# Mutating a nanobody against FrpC

The target is the iron-regulated protein FrpC from Pseudomonas savastanoi.

Target sequence: MIHGGGGNDTFIFNAGYGYLEIDNAYSAGEAPILKFGVGITAASLTVTTTPSGNSLIITDGIEGDQVVLDYSLLYPNNGVKQIQFSDGSNMTDSQLIDLIGINSHENVVDHVS

Starting nanobody, numbered sequentially like the target: QVQLQESGGGLVQAGDSLRLSCTTSGSSFSDYIFGWFRQAPGEEREFGASIRYDGFALYADSVKGRFTISRDNAKNTVYLQMNSLKAEDTAVYYCAAVNPNRPPPDDPYGYWGQGTQVTVSS

In silico complex, binder last:
Amino acid sequence: MIHGGGGNDTFIFNAGYGYLEIDNAYSAGEAPILKFGVGITAASLTVTTTPSGNSLIITDGIEGDQVVLDYSLLYPNNGVKQIQFSDGSNMTDSQLIDLIGINSHENVVDHVS
Amino acid sequence: QVQLQESGGGLVQAGDSLRLSCTTSGSSFSDYIFGWFRQAPGEEREFGASIRYDGFALYADSVKGRFTISRDNAKNTVYLQMNSLKAEDTAVYYCAAVNPNRPPPDDPYGYWGQGTQVTVSS
């Protein structure tokens, strides 16, 4: 488990790292980053949730590799703001959530006050 | 602070539908994340579904495809539509709320309703 302590931290995850848990709460306007090493691409990621529905789980297709972003589904400023890959491409936290593959997400957006 | 009150529980037959409501009072409704949890006798409380202030909804695998959570910010109400009910859905259902602007506590759902009983007979 890594406690980020807030701020604009960069967390590194290389292929074959194993289990990584990120417990990071940050302020609005900060943009912490999860950077994937060589061999991990956006296409290789699978995104699921913890059974509680509180946190994102990211796997990269390599046995034993797992990243958990603690409370990232409960608080907008928990986990990371951006994912980066070694090829220079990136993905936002919103794009990660879109990868969960829950069809009801696409049809349930209500921001009325 | 927010106060939560569930309604809509009852006794139904397997295969039936039931809609639960959670009405809020006190602080601003639109800032909260809401969840529905359930607890069967002798079991731990179990996550069912949650809905964020922006409408993003998430479901436990056990209810995905059968339950739908929604919110009506104008009415300060969160709903749980439960379809194709099974005997194993029998539980007390609790509405809960998280304030997204606080650091995560040990129990991020800090506000809970009193619960409403749902009994599904086979």

All structures and binding outcomes here are computational estimates, and none has been measured.

## R52Y and P105L

With R52Y in CDR2 and P105L in CDR3, the complex is predicted to be looser than with the parent sequence, meaning the best design so far. R52 only grazes target L73 and I97, and P105 grazes target Y75. The candidate cannot be placed reliably, and such faint contacts do not explain why.

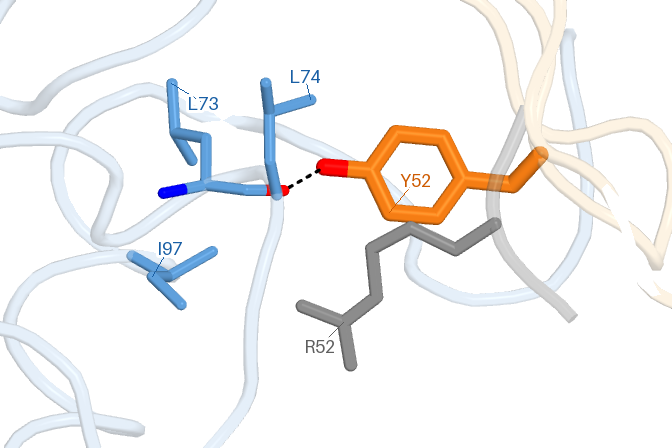
R52Y near target L73, L74 and I97, with the old side chain gray, the new one orange and target residues blue. These views use one predicted model apiece and draw its polar contacts as dashes; only those that persist from model to model count as bonds in the text.

## F56R and P104I

F56R in CDR2 and P104I in CDR3 make the binder superior in predicted binding. F56 simply rests on target I97. Arginine keeps that contact, hydrogen-bonds to target S94 and forms a salt bridge with target D98, while I104 touches target Y75 less than proline did. The pose shifts, letting binder R52 hydrogen-bond to the target L73 backbone and binder V98 reach target L74. R56 is the plausible driver, though it is not isolated here. Both mutations are kept.

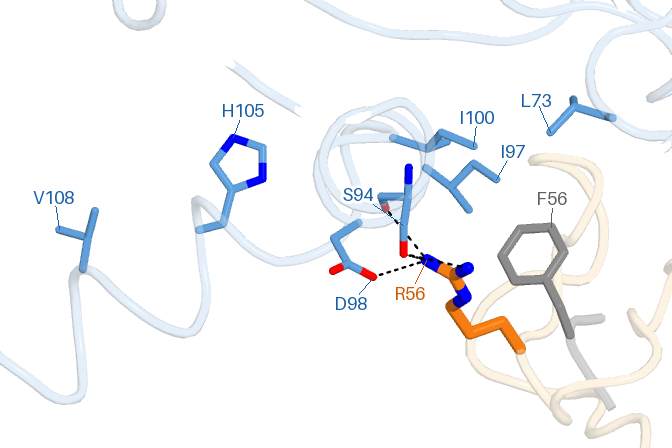
F56R with target S94, I97, D98 and their neighbors.

## P103N

The CDR3 mutant P103N looks like a large step backward in the model. P103 lies against target Y75, and asparagine leaves no dependable pose. Proline both stiffens a loop and pairs well with aromatic rings, so either role may be missed.

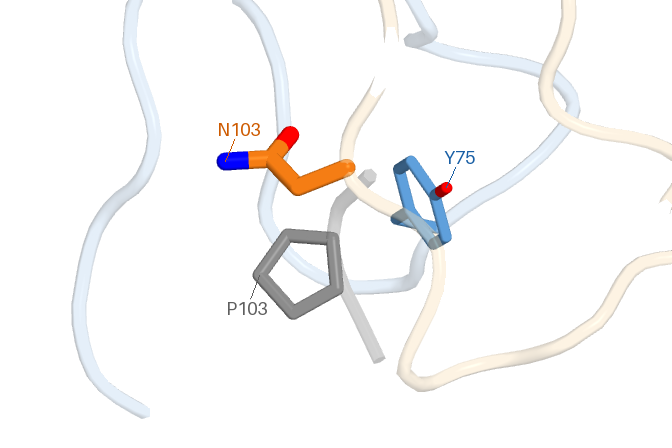
P103N beside target Y75.

## P100R

The complex bearing P100R, also in CDR3, is expected to be looser than the parent's. P100 merely brushes target Y75 and P76, yet the candidate's placement becomes uncertain. This proline may matter more for loop shape than for contact.

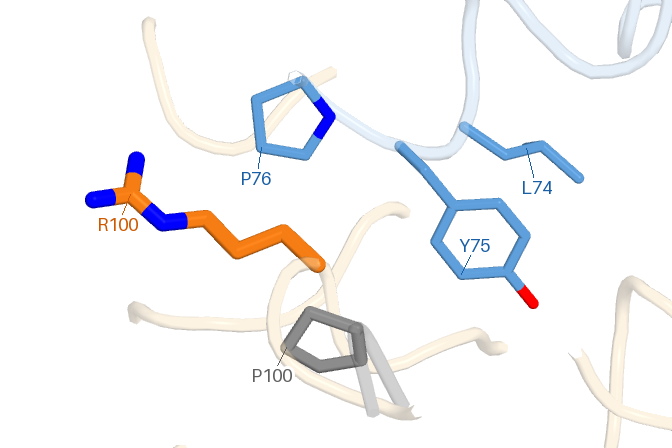
P100R near target L74, Y75 and P76.

## R56N

R56N in CDR2 makes the binder far inferior in computed binding, with no clear docking position. Asparagine is short and neutral, so it probably cannot replace arginine's simultaneous hold on target S94, I97 and D98.

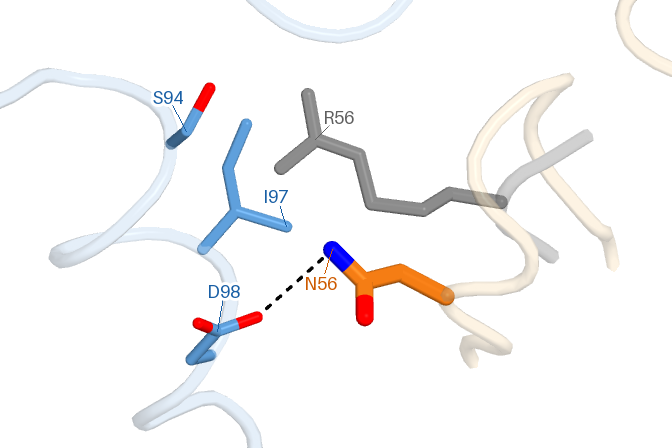
R56N with target S94, I97 and D98.

## V98W and P108L

The CDR3 double mutant V98W/P108L looks like a major predicted setback. Binder V98 sits against target L74 and Y75, while P108 contacts target Y71 and L74 and makes a backbone hydrogen bond to Y75. The candidate finds no convincing pose. Either larger side chain could crowd this patch.

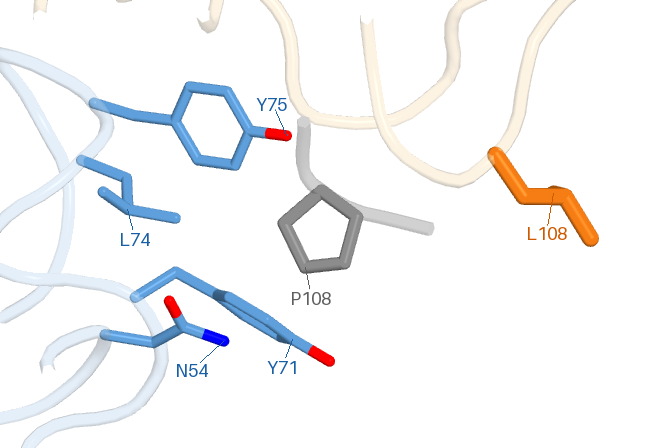
P108L laid onto the parent's pose, with target N54, Y71, L74 and Y75.

## R102F

With R102F in CDR3, the complex is predicted to be much looser. At this stage R102 only skims target Y75, so its contacts do not explain why phenylalanine leaves the pose unresolved.

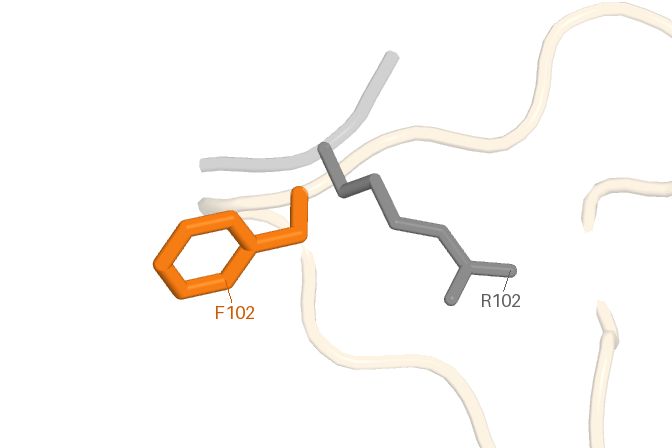
R102F, with no target residue close enough to draw.

## I33V

I33V in CDR1 makes the binder superior to the parent in modelled binding. Valine still meets target L74 with one carbon fewer. Binder Y53 gains contact with target P76, while R56 loses its hydrogen bond to the target S94 backbone. The smaller side chain may let the surfaces settle together better. I33V is carried forward.

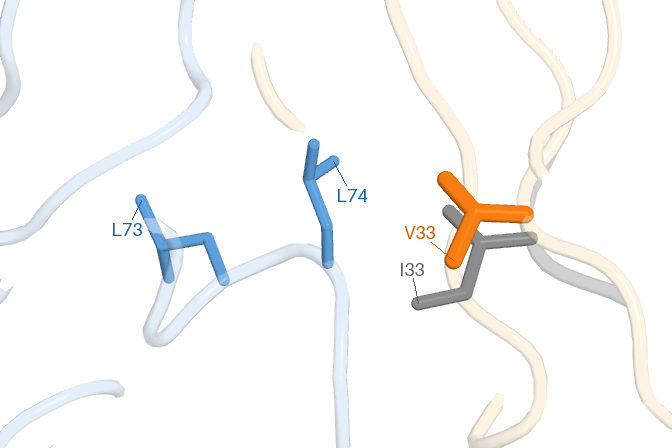
I33V beside target L73 and L74.

## R52W and Y53V

The CDR2 mutant R52W/Y53V looks far worse in prediction, and its placement is unreliable. It gives up both the arginine that hydrogen-bonds to the target L73 backbone and the ring resting on target P76. Either loss, or tryptophan's bulk, could be responsible.

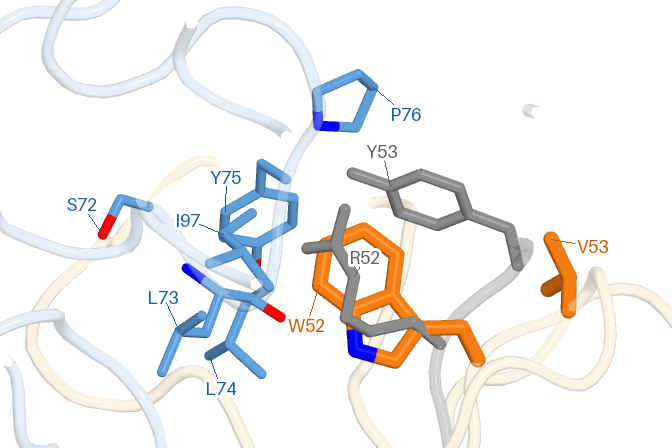
R52W and Y53V near target L73, P76 and I97.

## Y53K and R56Y

The complex bearing Y53K and R56Y in CDR2 is expected to be much looser, and no trustworthy pose emerges. Lysine removes the ring on target P76, and tyrosine cannot form the salt bridge to target D98. Their separate costs are unknown.

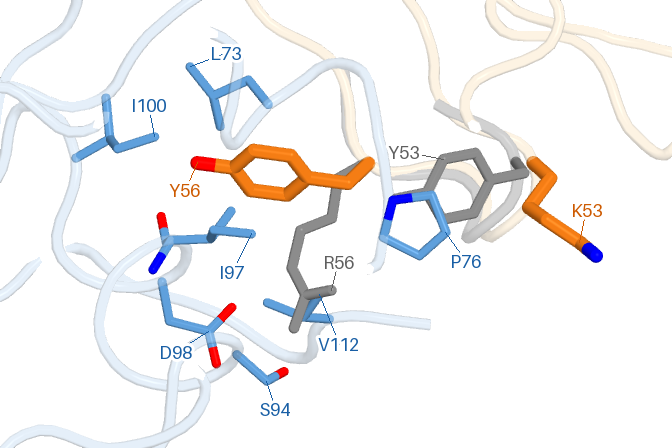
R56Y and Y53K laid onto the parent's pose, with target P76, I97 and D98.

## R56E

R56E in CDR2 leaves the binder far inferior in predicted affinity. Glutamate still touches target I97, but puts a negative charge beside target D98. Attraction becomes repulsion while that packing survives, which suggests that charge matters greatly here.

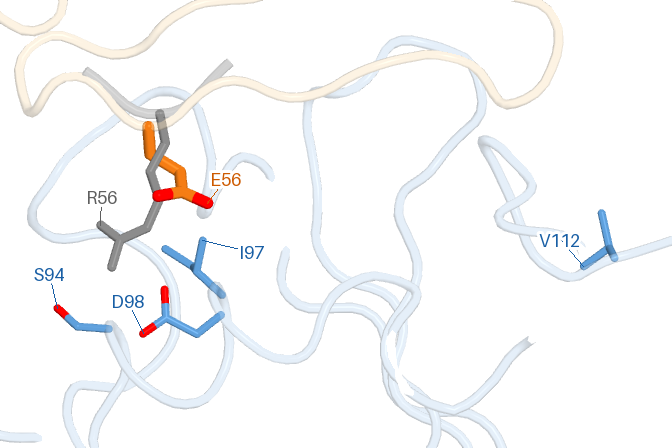
R56E with target S94, I97, D98 and V112.

## N99A and P108N

The CDR3 mutant N99A/P108N looks like a large computed step backward. Binder position 99 grazes target Y75 with either residue. At 108, proline's packing on target Y71 and L74 gives way to a faint touch on target N54. That lost nonpolar contact is the likelier cause, though the mutations are not separated.

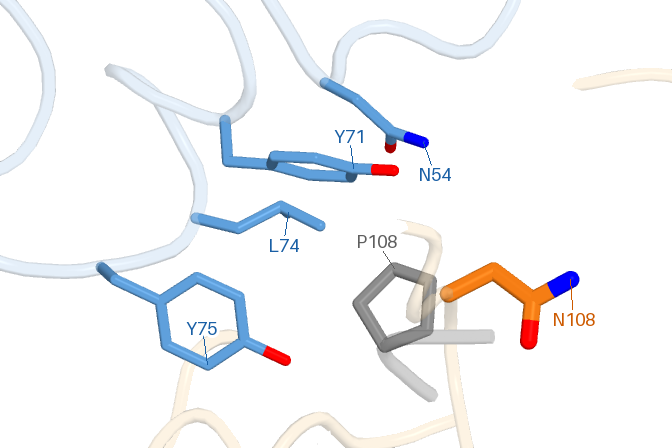
P108N with target N54, Y71, L74 and Y75.

## F29A and P105E

With F29A in CDR1 and P105E in CDR3, the complex is predicted to be tighter. Neither position touches the target consistently, before or after, so direct contacts do not explain the gain. An effect on loop shape is possible. Both mutations join the parent sequence.

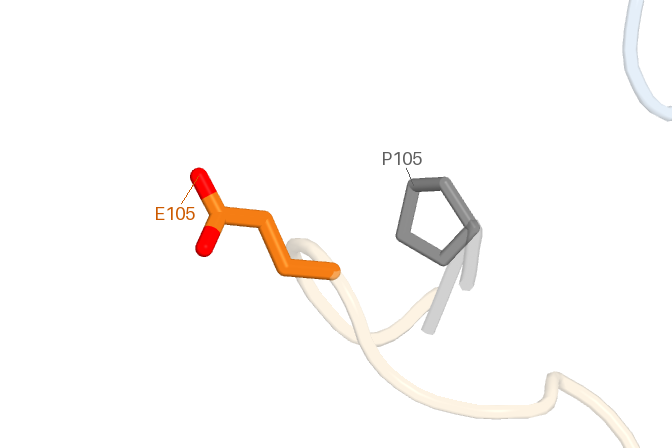
P105E, with the old binder laid onto the new pose and no target residue close enough to draw.

## G55L and V98I

G55L in CDR2 and V98I in CDR3 make the binder inferior in modelled binding. Position 55 still has no stable target contact, and isoleucine meets target L74 and Y75 just as valine does. The contacts leave the decline unexplained, though losing glycine's flexibility or adding bulk at 98 could contribute.

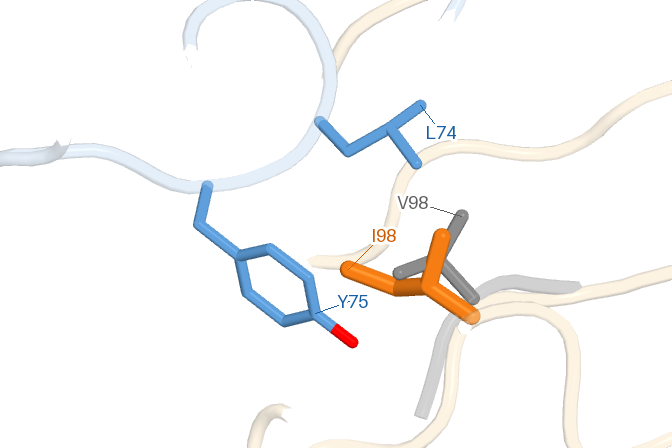
V98I against target L74 and Y75.

## R52K

The CDR2 mutant R52K looks like a severe predicted setback. Lysine keeps the charge but loses the hydrogen bond to the target L73 backbone, barely reaching that residue. The pose shifts, separating binder V33, Y53 and R56 from target L74, P76 and S94, respectively. Positive charge alone appears insufficient here.

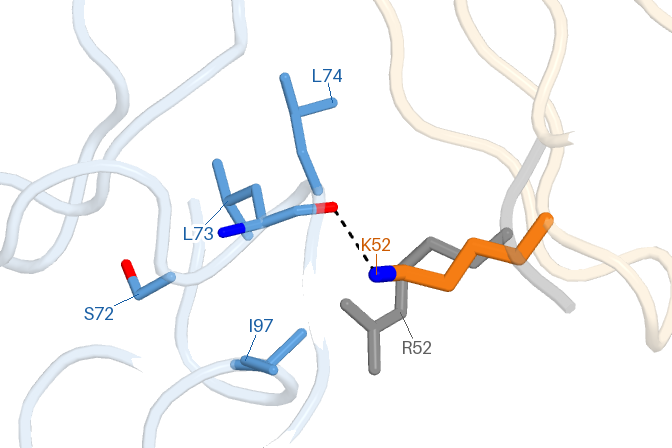
R52K near target S72, L73, L74 and I97.

## R52Y and N99R

The complex bearing R52Y in CDR2 and N99R in CDR3 is computed to be much looser. Binder position 99 keeps the backbone hydrogen bond it now makes to target Y75. Y52 loses the bond to target L73 and only brushes L73 and L74. The pose moves and sheds the same contacts as with R52K, pointing tentatively to position 52.

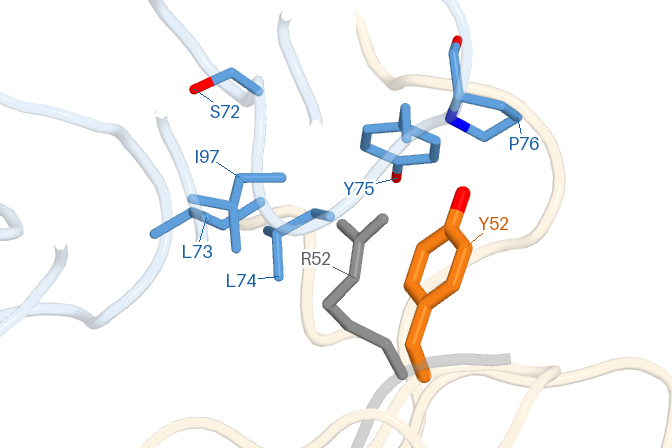
R52Y with target L73, L74 and nearby residues.

## R102Y

R102Y in CDR3 makes the binder inferior in expected binding. In the current parent sequence, R102 forms a salt bridge with target D23, hydrogen-bonds to target N78 and lies against target Y71 and Y75. Tyrosine maintains none of this. Binder P103 and I104 gain contacts with target Y75 as N99 and P108 lose theirs, a trade that apparently cannot make up for the arginine.

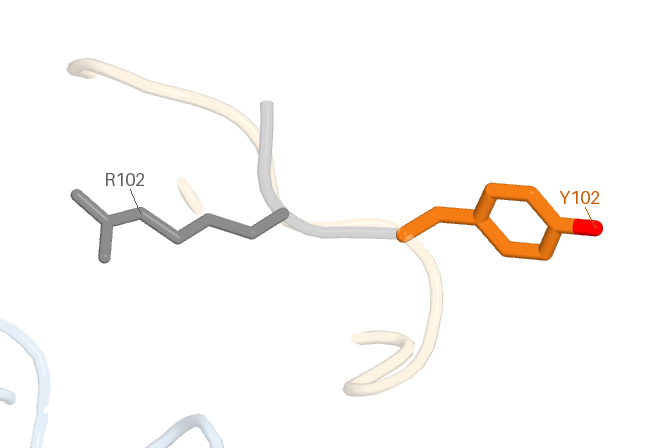
R102Y, with the old binder laid onto the new pose and no target residue close enough to draw.

## L58I

The CDR2 mutant L58I looks like an improvement in the model. Leucine now contacts target L73 and I100, whereas isoleucine keeps only L73, and binder R56 loses a hydrogen bond to target S94. Lost contacts do not explain a gain, though isoleucine's branching may suit the local backbone. L58I is retained.

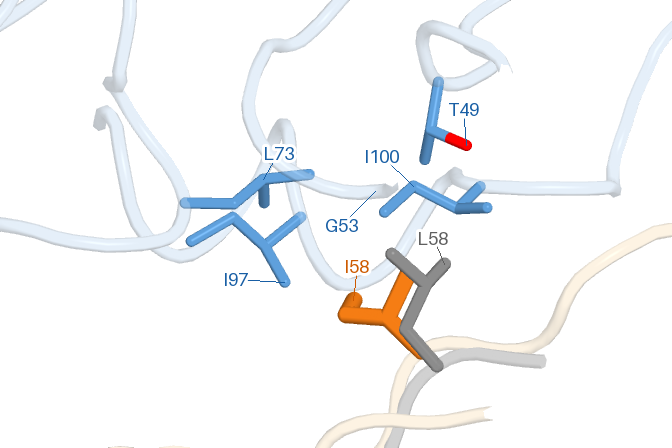
L58I with target T49, G53, L73, I97 and I100.

## R52I and Y53F

With R52I and Y53F in CDR2, predicted binding is about the same as the parent's. I52 exchanges the backbone hydrogen bond for packing on target L73 and I97. F53 extends its contact from target P76 to L73, L74 and Y75, and binder R56 regains hydrogen bonds to target S94. Broader nonpolar contact may compensate for the lost arginine. The parent sequence stays.

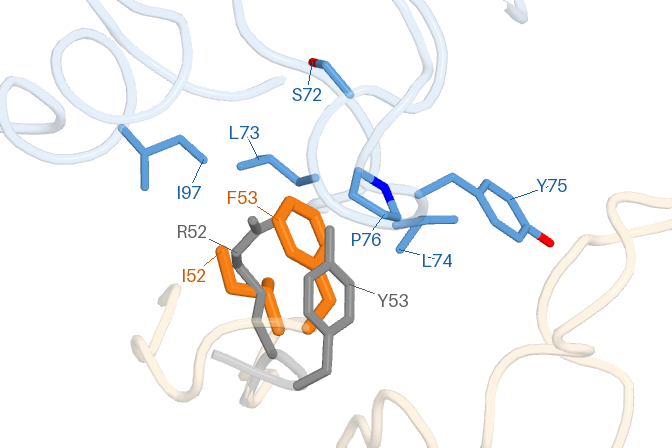
R52I and Y53F with target L73, L74, Y75, P76 and I97.

## The resulting design

The best design carries F29A, I33V, F56R, L58I, P104I and P105E. It is predicted to bind far better than the starting nanobody, with a confidently modelled interface.

Final sequence: QVQLQESGGGLVQAGDSLRLSCTTSGSSASDYVFGWFRQAPGEEREFGASIRYDGRAIYADSVKGRFTISRDNAKNTVYLQMNSLKAEDTAVYYCAAVNPNRPIEDDPYGYWGQGTQVTVSS

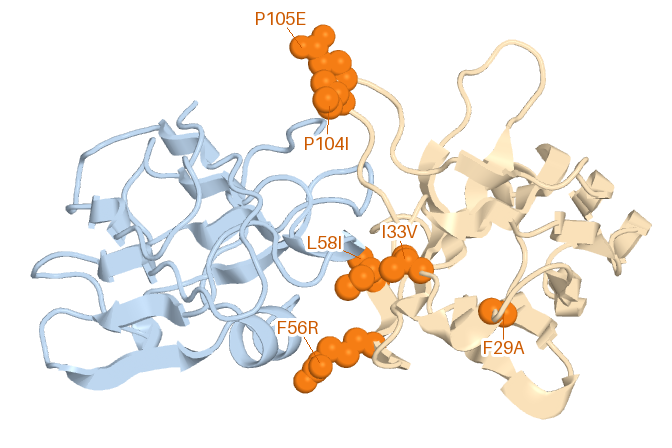
The final complex, with the target pale blue, the binder pale orange and mutated side chains as orange spheres.

## What this target wants from a binder

The predictions favor compact nonpolar side chains around the target's L73 to P76 stretch. Binder V33, V98, P108 and Y109 surround target L74, I58 meets L73, an aromatic ring at 53 covers P76, and the N99 backbone bonds to Y75. Framework F47, never mutated here, rests on target S52 and G53.

They also favor two flanking arginines on the binder, R56 for target D98 and I97, and R102 for target D23, N78 and the nearby tyrosines. Binder position 52 suits either arginine, bonding to the target L73 backbone, or isoleucine when paired with F53.

On the binder, the models argue against an acidic or short neutral residue at 56, lysine at 52, aromatics at 102, and P100R or P103N. Aromatics at 52 and replacements at 98 or 108 also fare poorly in prediction, although each appears only alongside another mutation.